Scientist: The target is a cyclic nucleotide-binding protein from Pseudomonadota.

Target sequence: MSERFDFTKMFRGDEEVRALKAGDVLFREGDPGDLMYVVKSGDMEIMVRNHVLEQAGPGCIVGELALVDNSPRSATVTAVTDCEVIPIDRRGFTFMIQNTPFFALHVMGVLADRLRGMNVRPLAD

Starting minibinder: SEAAELDAIKAQRAIDTLKYLVLAFESVGNPEHLKAAKSFKKLIKEAEKKKLSAKEILSKTDKIFKALSILSLMEDMYYNNQ

Predicted complex (target, then binder):
Amino acid sequence: MSERFDFTKMFRGDEEVRALKAGDVLFREGDPGDLMYVVKSGDMEIMVRNHVLEQAGPGCIVGELALVDNSPRSATVTAVTDCEVIPIDRRGFTFMIQNTPFFALHVMGVLADRLRGMNVRPLAD
Amino acid sequence: SEAAELDAIKAQRAIDTLKYLVLAFESVGNPEHLKAAKSFKKLIKEAEKKKLSAKEILSKTDKIFKALSILSLMEDMYYNNQ
């Protein structure tokens, strides 16, 4: 695969950034929220109840279901290292999808990888 | 059991991921992306009604990706950002 999906190309460096220290919780299962986040730096962990489902590094997306509906957060997201995240609301998401094709490709690639990763085995073929 | 609980969690997360994918395709809004969104919406409905396992959802998702040439749709979006 070429390097067409470099997520850094969709950000110019003047975005609002939220910093987290290792161990900080971005949000907890059951919390209200209306933002998704793209991980700019560091590593985060996604948990549901007592199960770690995914680790999220730079370029990964967390909290995206908040943009789909008004459901409470479905998982707890915690910083494993010091992290920076970029918050994106529904208007920002729509704008980027429509005006920044790199963002759309990145989003769909992350989602495809997430779906494949849920099988706990790599696809062989 | 813990295995059944983990499968249910993974199945729900797969459903949620599909819902977000639908939002992304509908936000693009061209006919081919809307067609893809409809296929994923049908899978979401089936998964919720029949309580499909995570493995079943992933298998059907892969078939939809292949049938609709989703990579080609994504590449079209990339190349149109010249």
């Amino acid at each position: 695969m070429s390097e067409r999906f470099d997520f850094t190309k969709m950000f110019r460096g003047d975005e609002e950034v939220r910093a987290l220290k290792a161990g900080d919780v971005l949000f907890r299962e059951g919390d209200p929220g209306d933002l998704m986040y793209v991980v700019k730096s560091g590593d985060m962990e996604i948990m549901v109840r007592n199960h770690v489902l995914e680790q999220a590094g730079p370029g990964c997306i967390v909290g995206e279901l908040a943009l789909v509906d008004n459901s409470p957060r479905s998982a707890t997201v915690t910083a494993v290292t010091d992290c920076e995240v970029i918050p994106i609301d529904r208007r920002g998401f729509t704008f980027m999808i429509q005006n920044t094709p790199f963002f759309a490709l990145h989003v769909m690639g992350v989602l495809a990888d997430r779906l494949r990763g849920m099988n706990v085995r790599p696809l062989a073929d | 059991s813990e295995a059944a609980e983990l499968d249910a969690i993974k199945a729900q997360r797969a459903i949620d991921t599909l819902k977000y994918l639908v939002l992304a395709f509908e936000s693009v809004g061209n006919p081919e992306h809307l067609k893809a969104a409809k296929s994923f919406k049908k899978l979401i409905k089936e998964a919720e009604k029949k309580k499909l396992s995570a493995k079943e959802i992933l298998s059907k998702t892969d078939k939809i990706f292949k049938a609709l040439s989703i990579l080609s749709l994504m590449e079209d979006m990339y190349y149109n950002n010249q």

Colleague: Every structure and effect here comes from a computed prediction of the interface, not from measurement.

Scientist: What does the first trial, Ile9Lys/Ala14Phe in the binder's first helix, do?

Colleague: It underperforms the starting design in silico by a wide margin. Ile9 lies against target Val48, Arg49, His51 and Leu53, while Ala14 only grazes target Leu115 and Met118. The variant cannot be placed reliably. Lysine may be unwelcome beside that arginine, or phenylalanine too bulky, but the edits are not separated. The start remains the template, the running best on which edits are made.

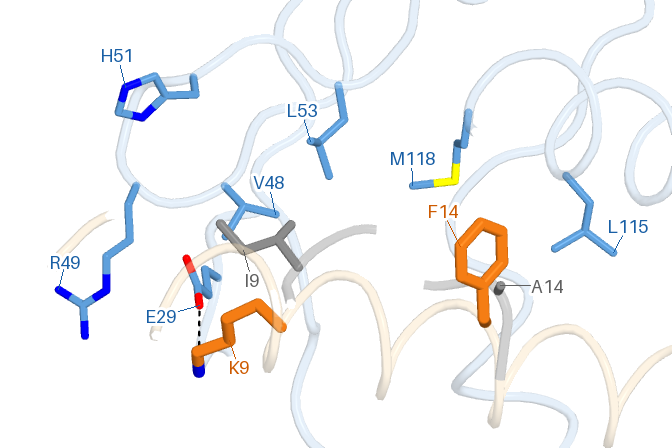
Ile9Lys/Ala14Phe, with old side chains gray, new ones orange and target residues, including Val48, Arg49, Leu53 and Met118, blue. Here and below, any dashes link polar atoms that lie close in one sampled model; the text counts only contacts that most of the models share.

Scientist: And Leu18Phe/Leu21Tyr, further along that helix?

Colleague: The modelled interface deteriorates, so both leucines stay. Leu21 rests on target Leu111, and Leu18 just reaches target Leu115. Two aromatic rings might crowd this nonpolar surface, though there is no dependable structure to confirm it.

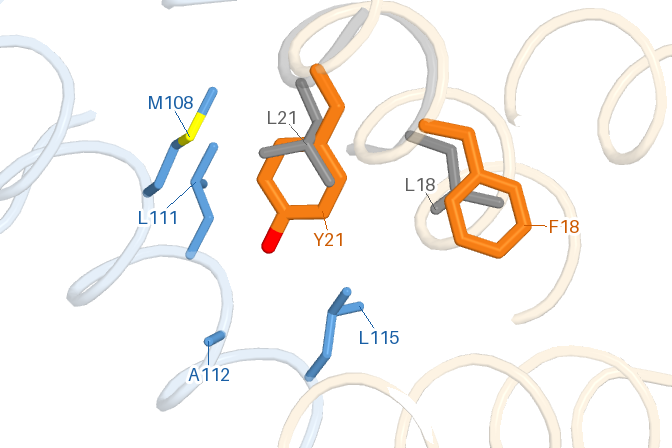
Leu18Phe/Leu21Tyr with target Met108, Leu111, Ala112 and Leu115.

Scientist: What about Tyr20Thr?

Colleague: It outperforms the template in silico and is carried forward. Tyrosine spans target Met36, Glu64, Val68, Phe93, Val107 and Leu111; threonine keeps Glu64 and Leu111. Binder Lys19 now meets target Leu65 and Val68, while binder Glu5 loses its packing against target Arg49. Perhaps the smaller side chain lets the first helix settle more comfortably.

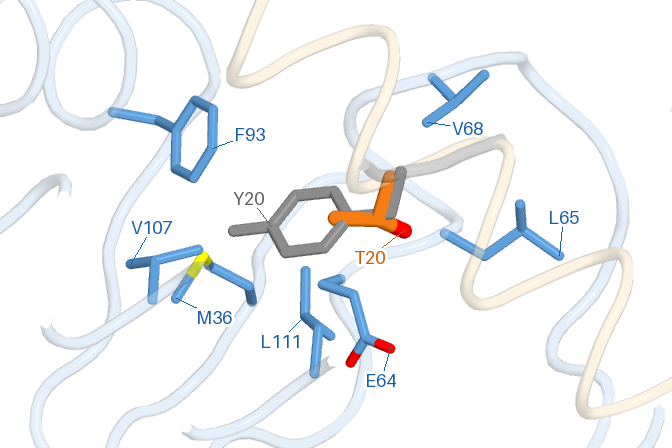
Tyr20Thr with target Glu64, Val68, Phe93 and Leu111.

Scientist: Next door, how does Leu21Lys fare?

Colleague: It is expected to hurt badly and is dropped. Leucine sits against target Met108 and Leu111, whereas the lysine variant has no trustworthy placement. Burying a charge among those hydrophobic side chains is the likely cost.

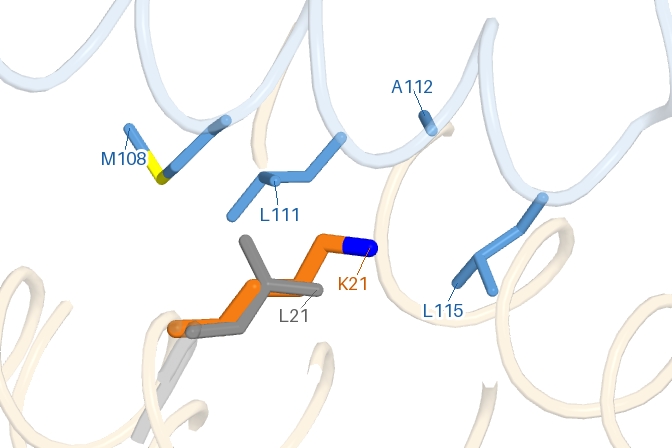
Leu21Lys with target Met108, Leu111, Ala112 and Leu115.

Scientist: What happens with Ala24Tyr/Tyr78Trp, in the first and fourth helices?

Colleague: The prediction is about level, so the template stands. Ala24 touches target Phe93; tyrosine instead reaches target Ile97, Ala104, Val107 and Met108. Meanwhile, Tyr78 leans on target Phe102 and Leu105, but tryptophan finds no lasting partner. A gain and a loss could be cancelling.

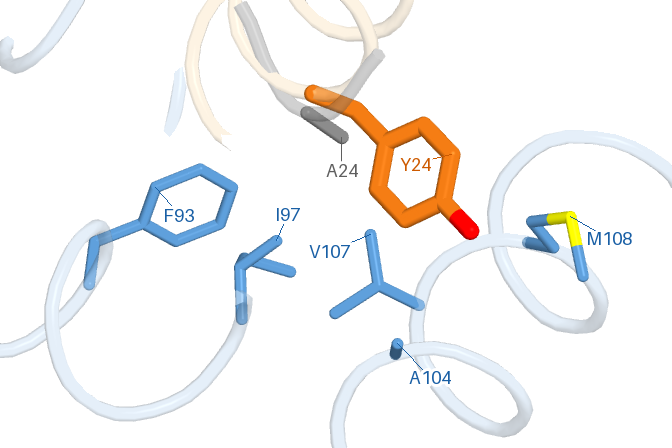
Ala24Tyr with target Phe93, Ile97, Ala104, Val107 and Met108.

Scientist: And Lys10Arg/Tyr78Phe, in the same two helices?

Colleague: The modelled interface holds steady, and neither is kept. Lys10 brushes target Met118 and Arg121, while arginine makes no consistent contact. Phe78 retains target Leu105 but loses Phe102, and binder Glu5 again nestles against target Arg49. Both edits largely preserve side-chain character, which may explain the tolerance.

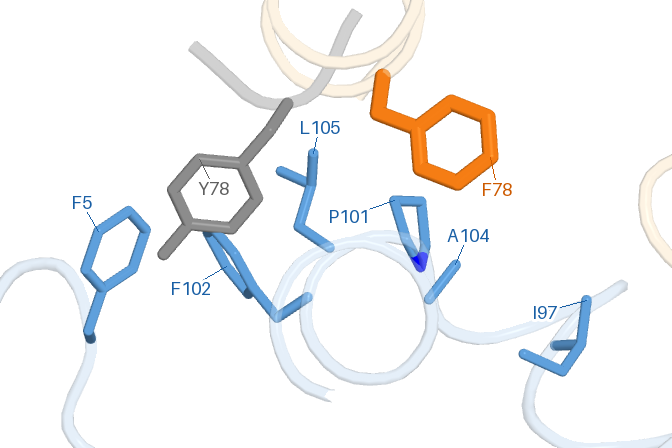
Tyr78Phe with target Pro101, Phe102 and Leu105.

Scientist: What does Ser27Leu do, late in the first helix?

Colleague: It is expected to help, and joins the template. Serine contacts target Thr94 and Ile97, with a backbone hydrogen bond to target Gln98. Leucine preserves all of that and adds target Phe93, probably covering more of this hydrophobic patch.

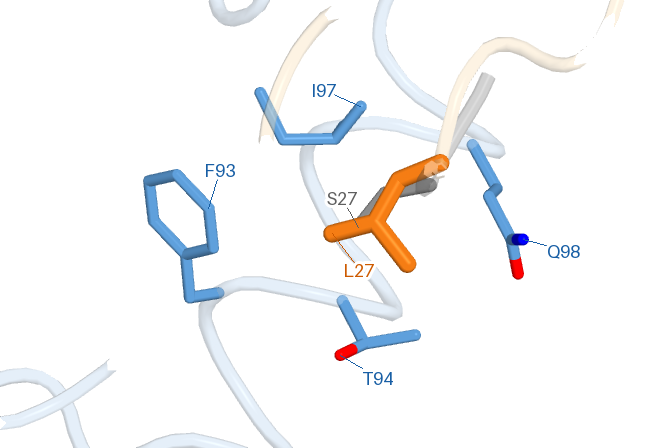
Ser27Leu with target Phe93, Thr94, Ile97 and Gln98.

Scientist: How about Arg13Tyr, midway along that helix?

Colleague: It roughly matches the template in silico, so arginine stays. Arg13 forms a salt bridge with target Glu54 but lies near the positive target Arg114. Tyrosine hydrogen-bonds to both and still lies against target Ile46, Leu53 and Met118. Relief from repulsion may offset the lost salt bridge.

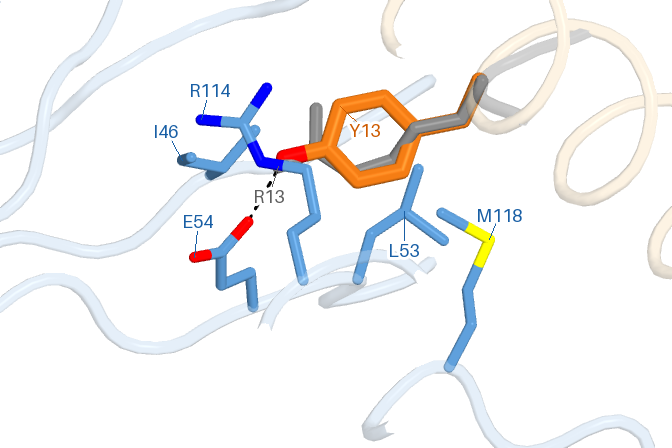
Arg13Tyr with target Ile46, Leu53, Glu54, Arg114 and Met118.

Scientist: And Met74Tyr in the fourth helix?

Colleague: It is expected to make little difference and is set aside. Methionine touches target Leu105 and Met108. Tyrosine keeps Leu105 but exchanges Met108 for target Gly109, hydrogen-bonding to its backbone, apparently an even trade.

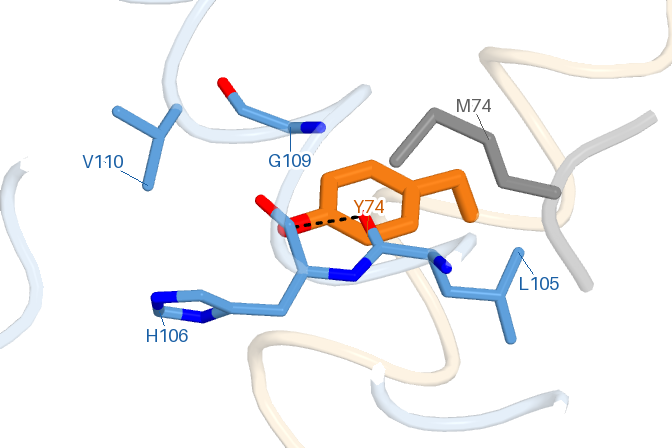
Met74Tyr, with the old binder overlaid on the new pose, beside target Leu105 and Gly109.

Scientist: What comes of Arg13Tyr/Met74Ile?

Colleague: The modelled interface is about as good as before, and the template is unchanged. Tyr13 again replaces the salt bridge with hydrogen bonds to target Glu54 and Arg114, and Ile74 keeps methionine's partners. Binder Leu6 and Lys10 pick up target Leu123 and Met118 respectively, while binder Glu2 leaves target His51, with no evident net benefit.

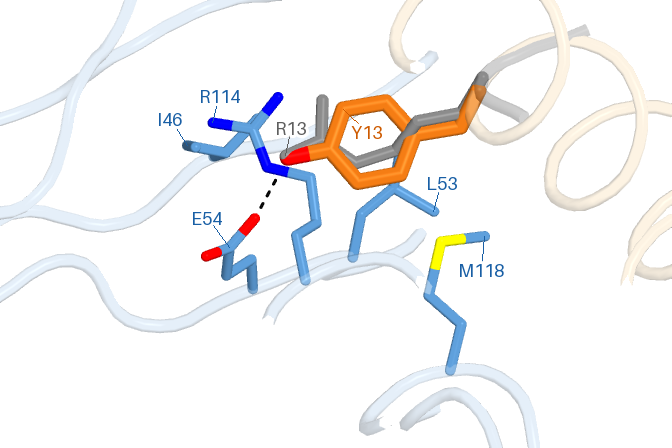
Arg13Tyr with target Leu53, Glu54, Arg114 and Met118.

Scientist: And Met74Ile alone?

Colleague: It performs much like the template in silico, so methionine remains. Isoleucine holds target Met108 but here loses Leu105. This position seems to accept several largely hydrophobic shapes.

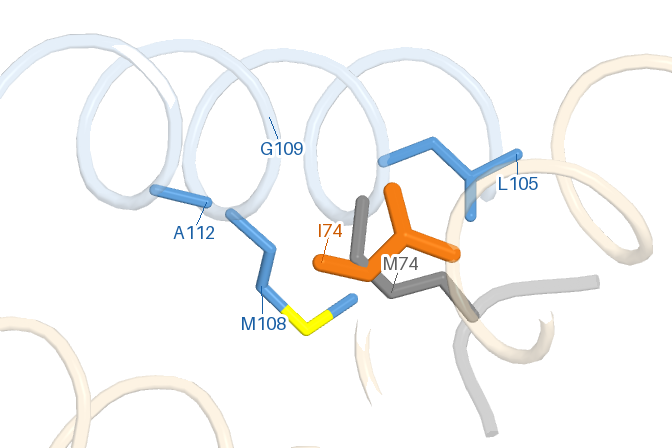
Met74Ile with target Leu105, Met108, Gly109 and Ala112.

Scientist: How does Ala24Val/His33Phe do, in the first and second helices?

Colleague: The modelled interface improves greatly, and both edits enter the template. Ala24 at this stage touches only target Met108; valine adds target Phe93 and Ile97. Phe33 meets Met108 as histidine does, but with a less polar ring, and binder Met77 gains target Pro101. Better hydrophobic enclosure of Met108 is plausible, though neither edit can be credited alone.

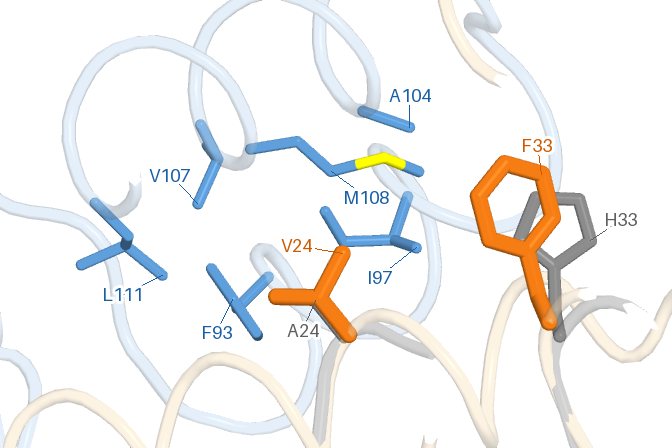
Ala24Val/His33Phe with target Phe93, Ile97 and Met108.

Scientist: What about Leu71Tyr in the fourth helix?

Colleague: The expected effect is neutral, and leucine stays. Contact moves from target Arg116 to Ala112, so the ring seems to swap partners without adding much.

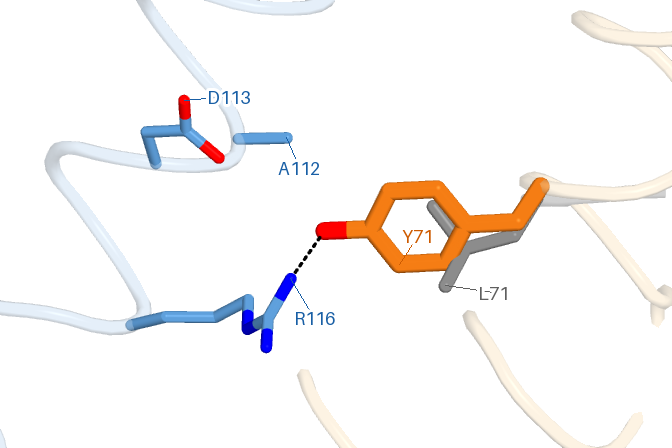
Leu71Tyr with target Ala112, Asp113 and Arg116.

Scientist: Back in the first helix, what does Leu21Phe do?

Colleague: It comes out about even in silico and is not adopted. Phenylalanine keeps leucine's partners, target Met108 and Leu111, and adds Ala112 and Leu115. However, binder Phe65 and Leu18 lose those same added residues, so the ring may merely take over its neighbours' work.

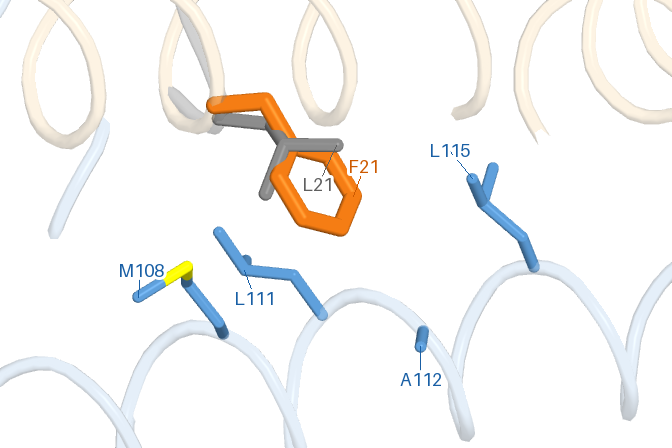
Leu21Phe with target Met108, Leu111, Ala112 and Leu115.

Scientist: And Leu21Trp?

Colleague: That underperforms in silico, so leucine is retained. Tryptophan adds target Ala112 to Met108 and Leu111, but binder Leu18, Phe65 and Leu71 lose target Leu115, Ala112 and Arg116 respectively. The larger ring probably displaces more than it replaces.

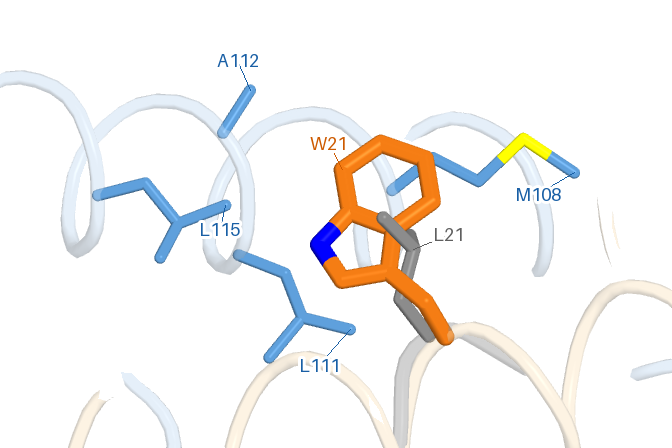
Leu21Trp with target Met108, Leu111, Ala112 and Leu115.

Scientist: What happens with Phe33Asp in the second helix?

Colleague: The modelled interface deteriorates sharply, and phenylalanine stays. Its ring rests on target Met108, which aspartate hardly reaches. Binder Met77 and Asn81 also lose target Pro101, and binder Leu18 loses target Leu115, although binder Tyr78 gains target Arg4. A short, charged side chain likely suits this nonpolar spot poorly.

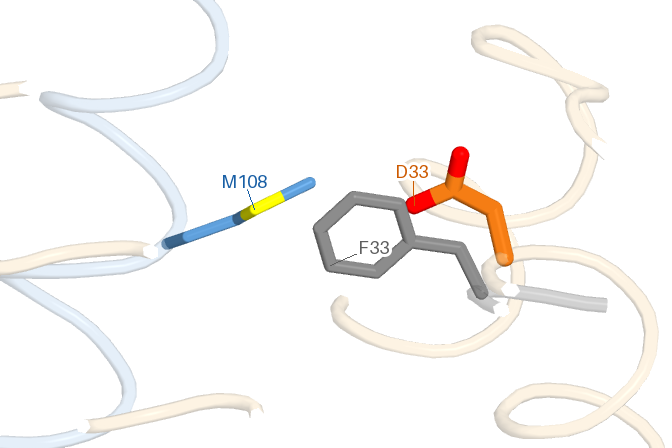
Phe33Asp with target Met108.

Scientist: Which design is best overall?

Colleague: The one carrying Tyr20Thr/Ala24Val/Ser27Leu/His33Phe, which far outperforms the start in silico.

Its sequence: SEAAELDAIKAQRAIDTLKTLVLVFELVGNPEFLKAAKSFKKLIKEAEKKKLSAKEILSKTDKIFKALSILSLMEDMYYNNQ

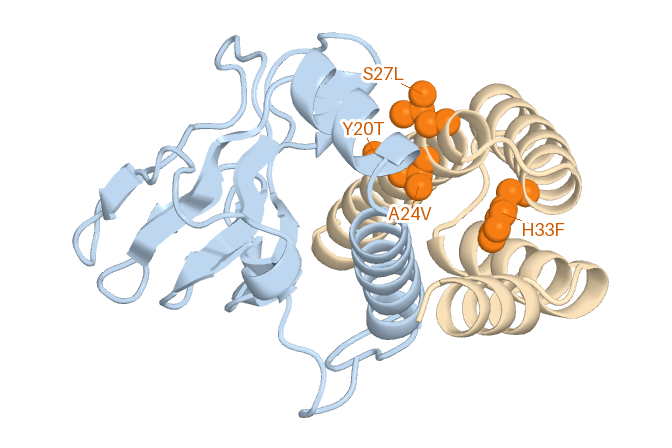
The final complex, with the target pale blue, the binder pale orange and side chains differing from the start as orange spheres.

Scientist: So what does this target want from a binder?

Colleague: The predictions favor well-fitted hydrophobic side chains against target Phe93, Ile97, Met108 and Leu111. On the binder, that means leucine or phenylalanine at 21, leucine at 27, and valine at 24 together with phenylalanine at 33. Compact threonine is preferred to tyrosine at 20. Binder Ile9 covers target Val48 and Leu53, while position 13 can engage target Glu54 through arginine or tyrosine. Binder positions 71, 74 and 78 appear tolerant of the hydrophobic and aromatic alternatives tried.

The predictions disfavor lysine or tryptophan at 21, aspartate at 33, and the pairs Ile9Lys/Ala14Phe and Leu18Phe/Leu21Tyr. They suggest keeping charge off the nonpolar patch and adding bulk only where it leaves neighbouring contacts intact.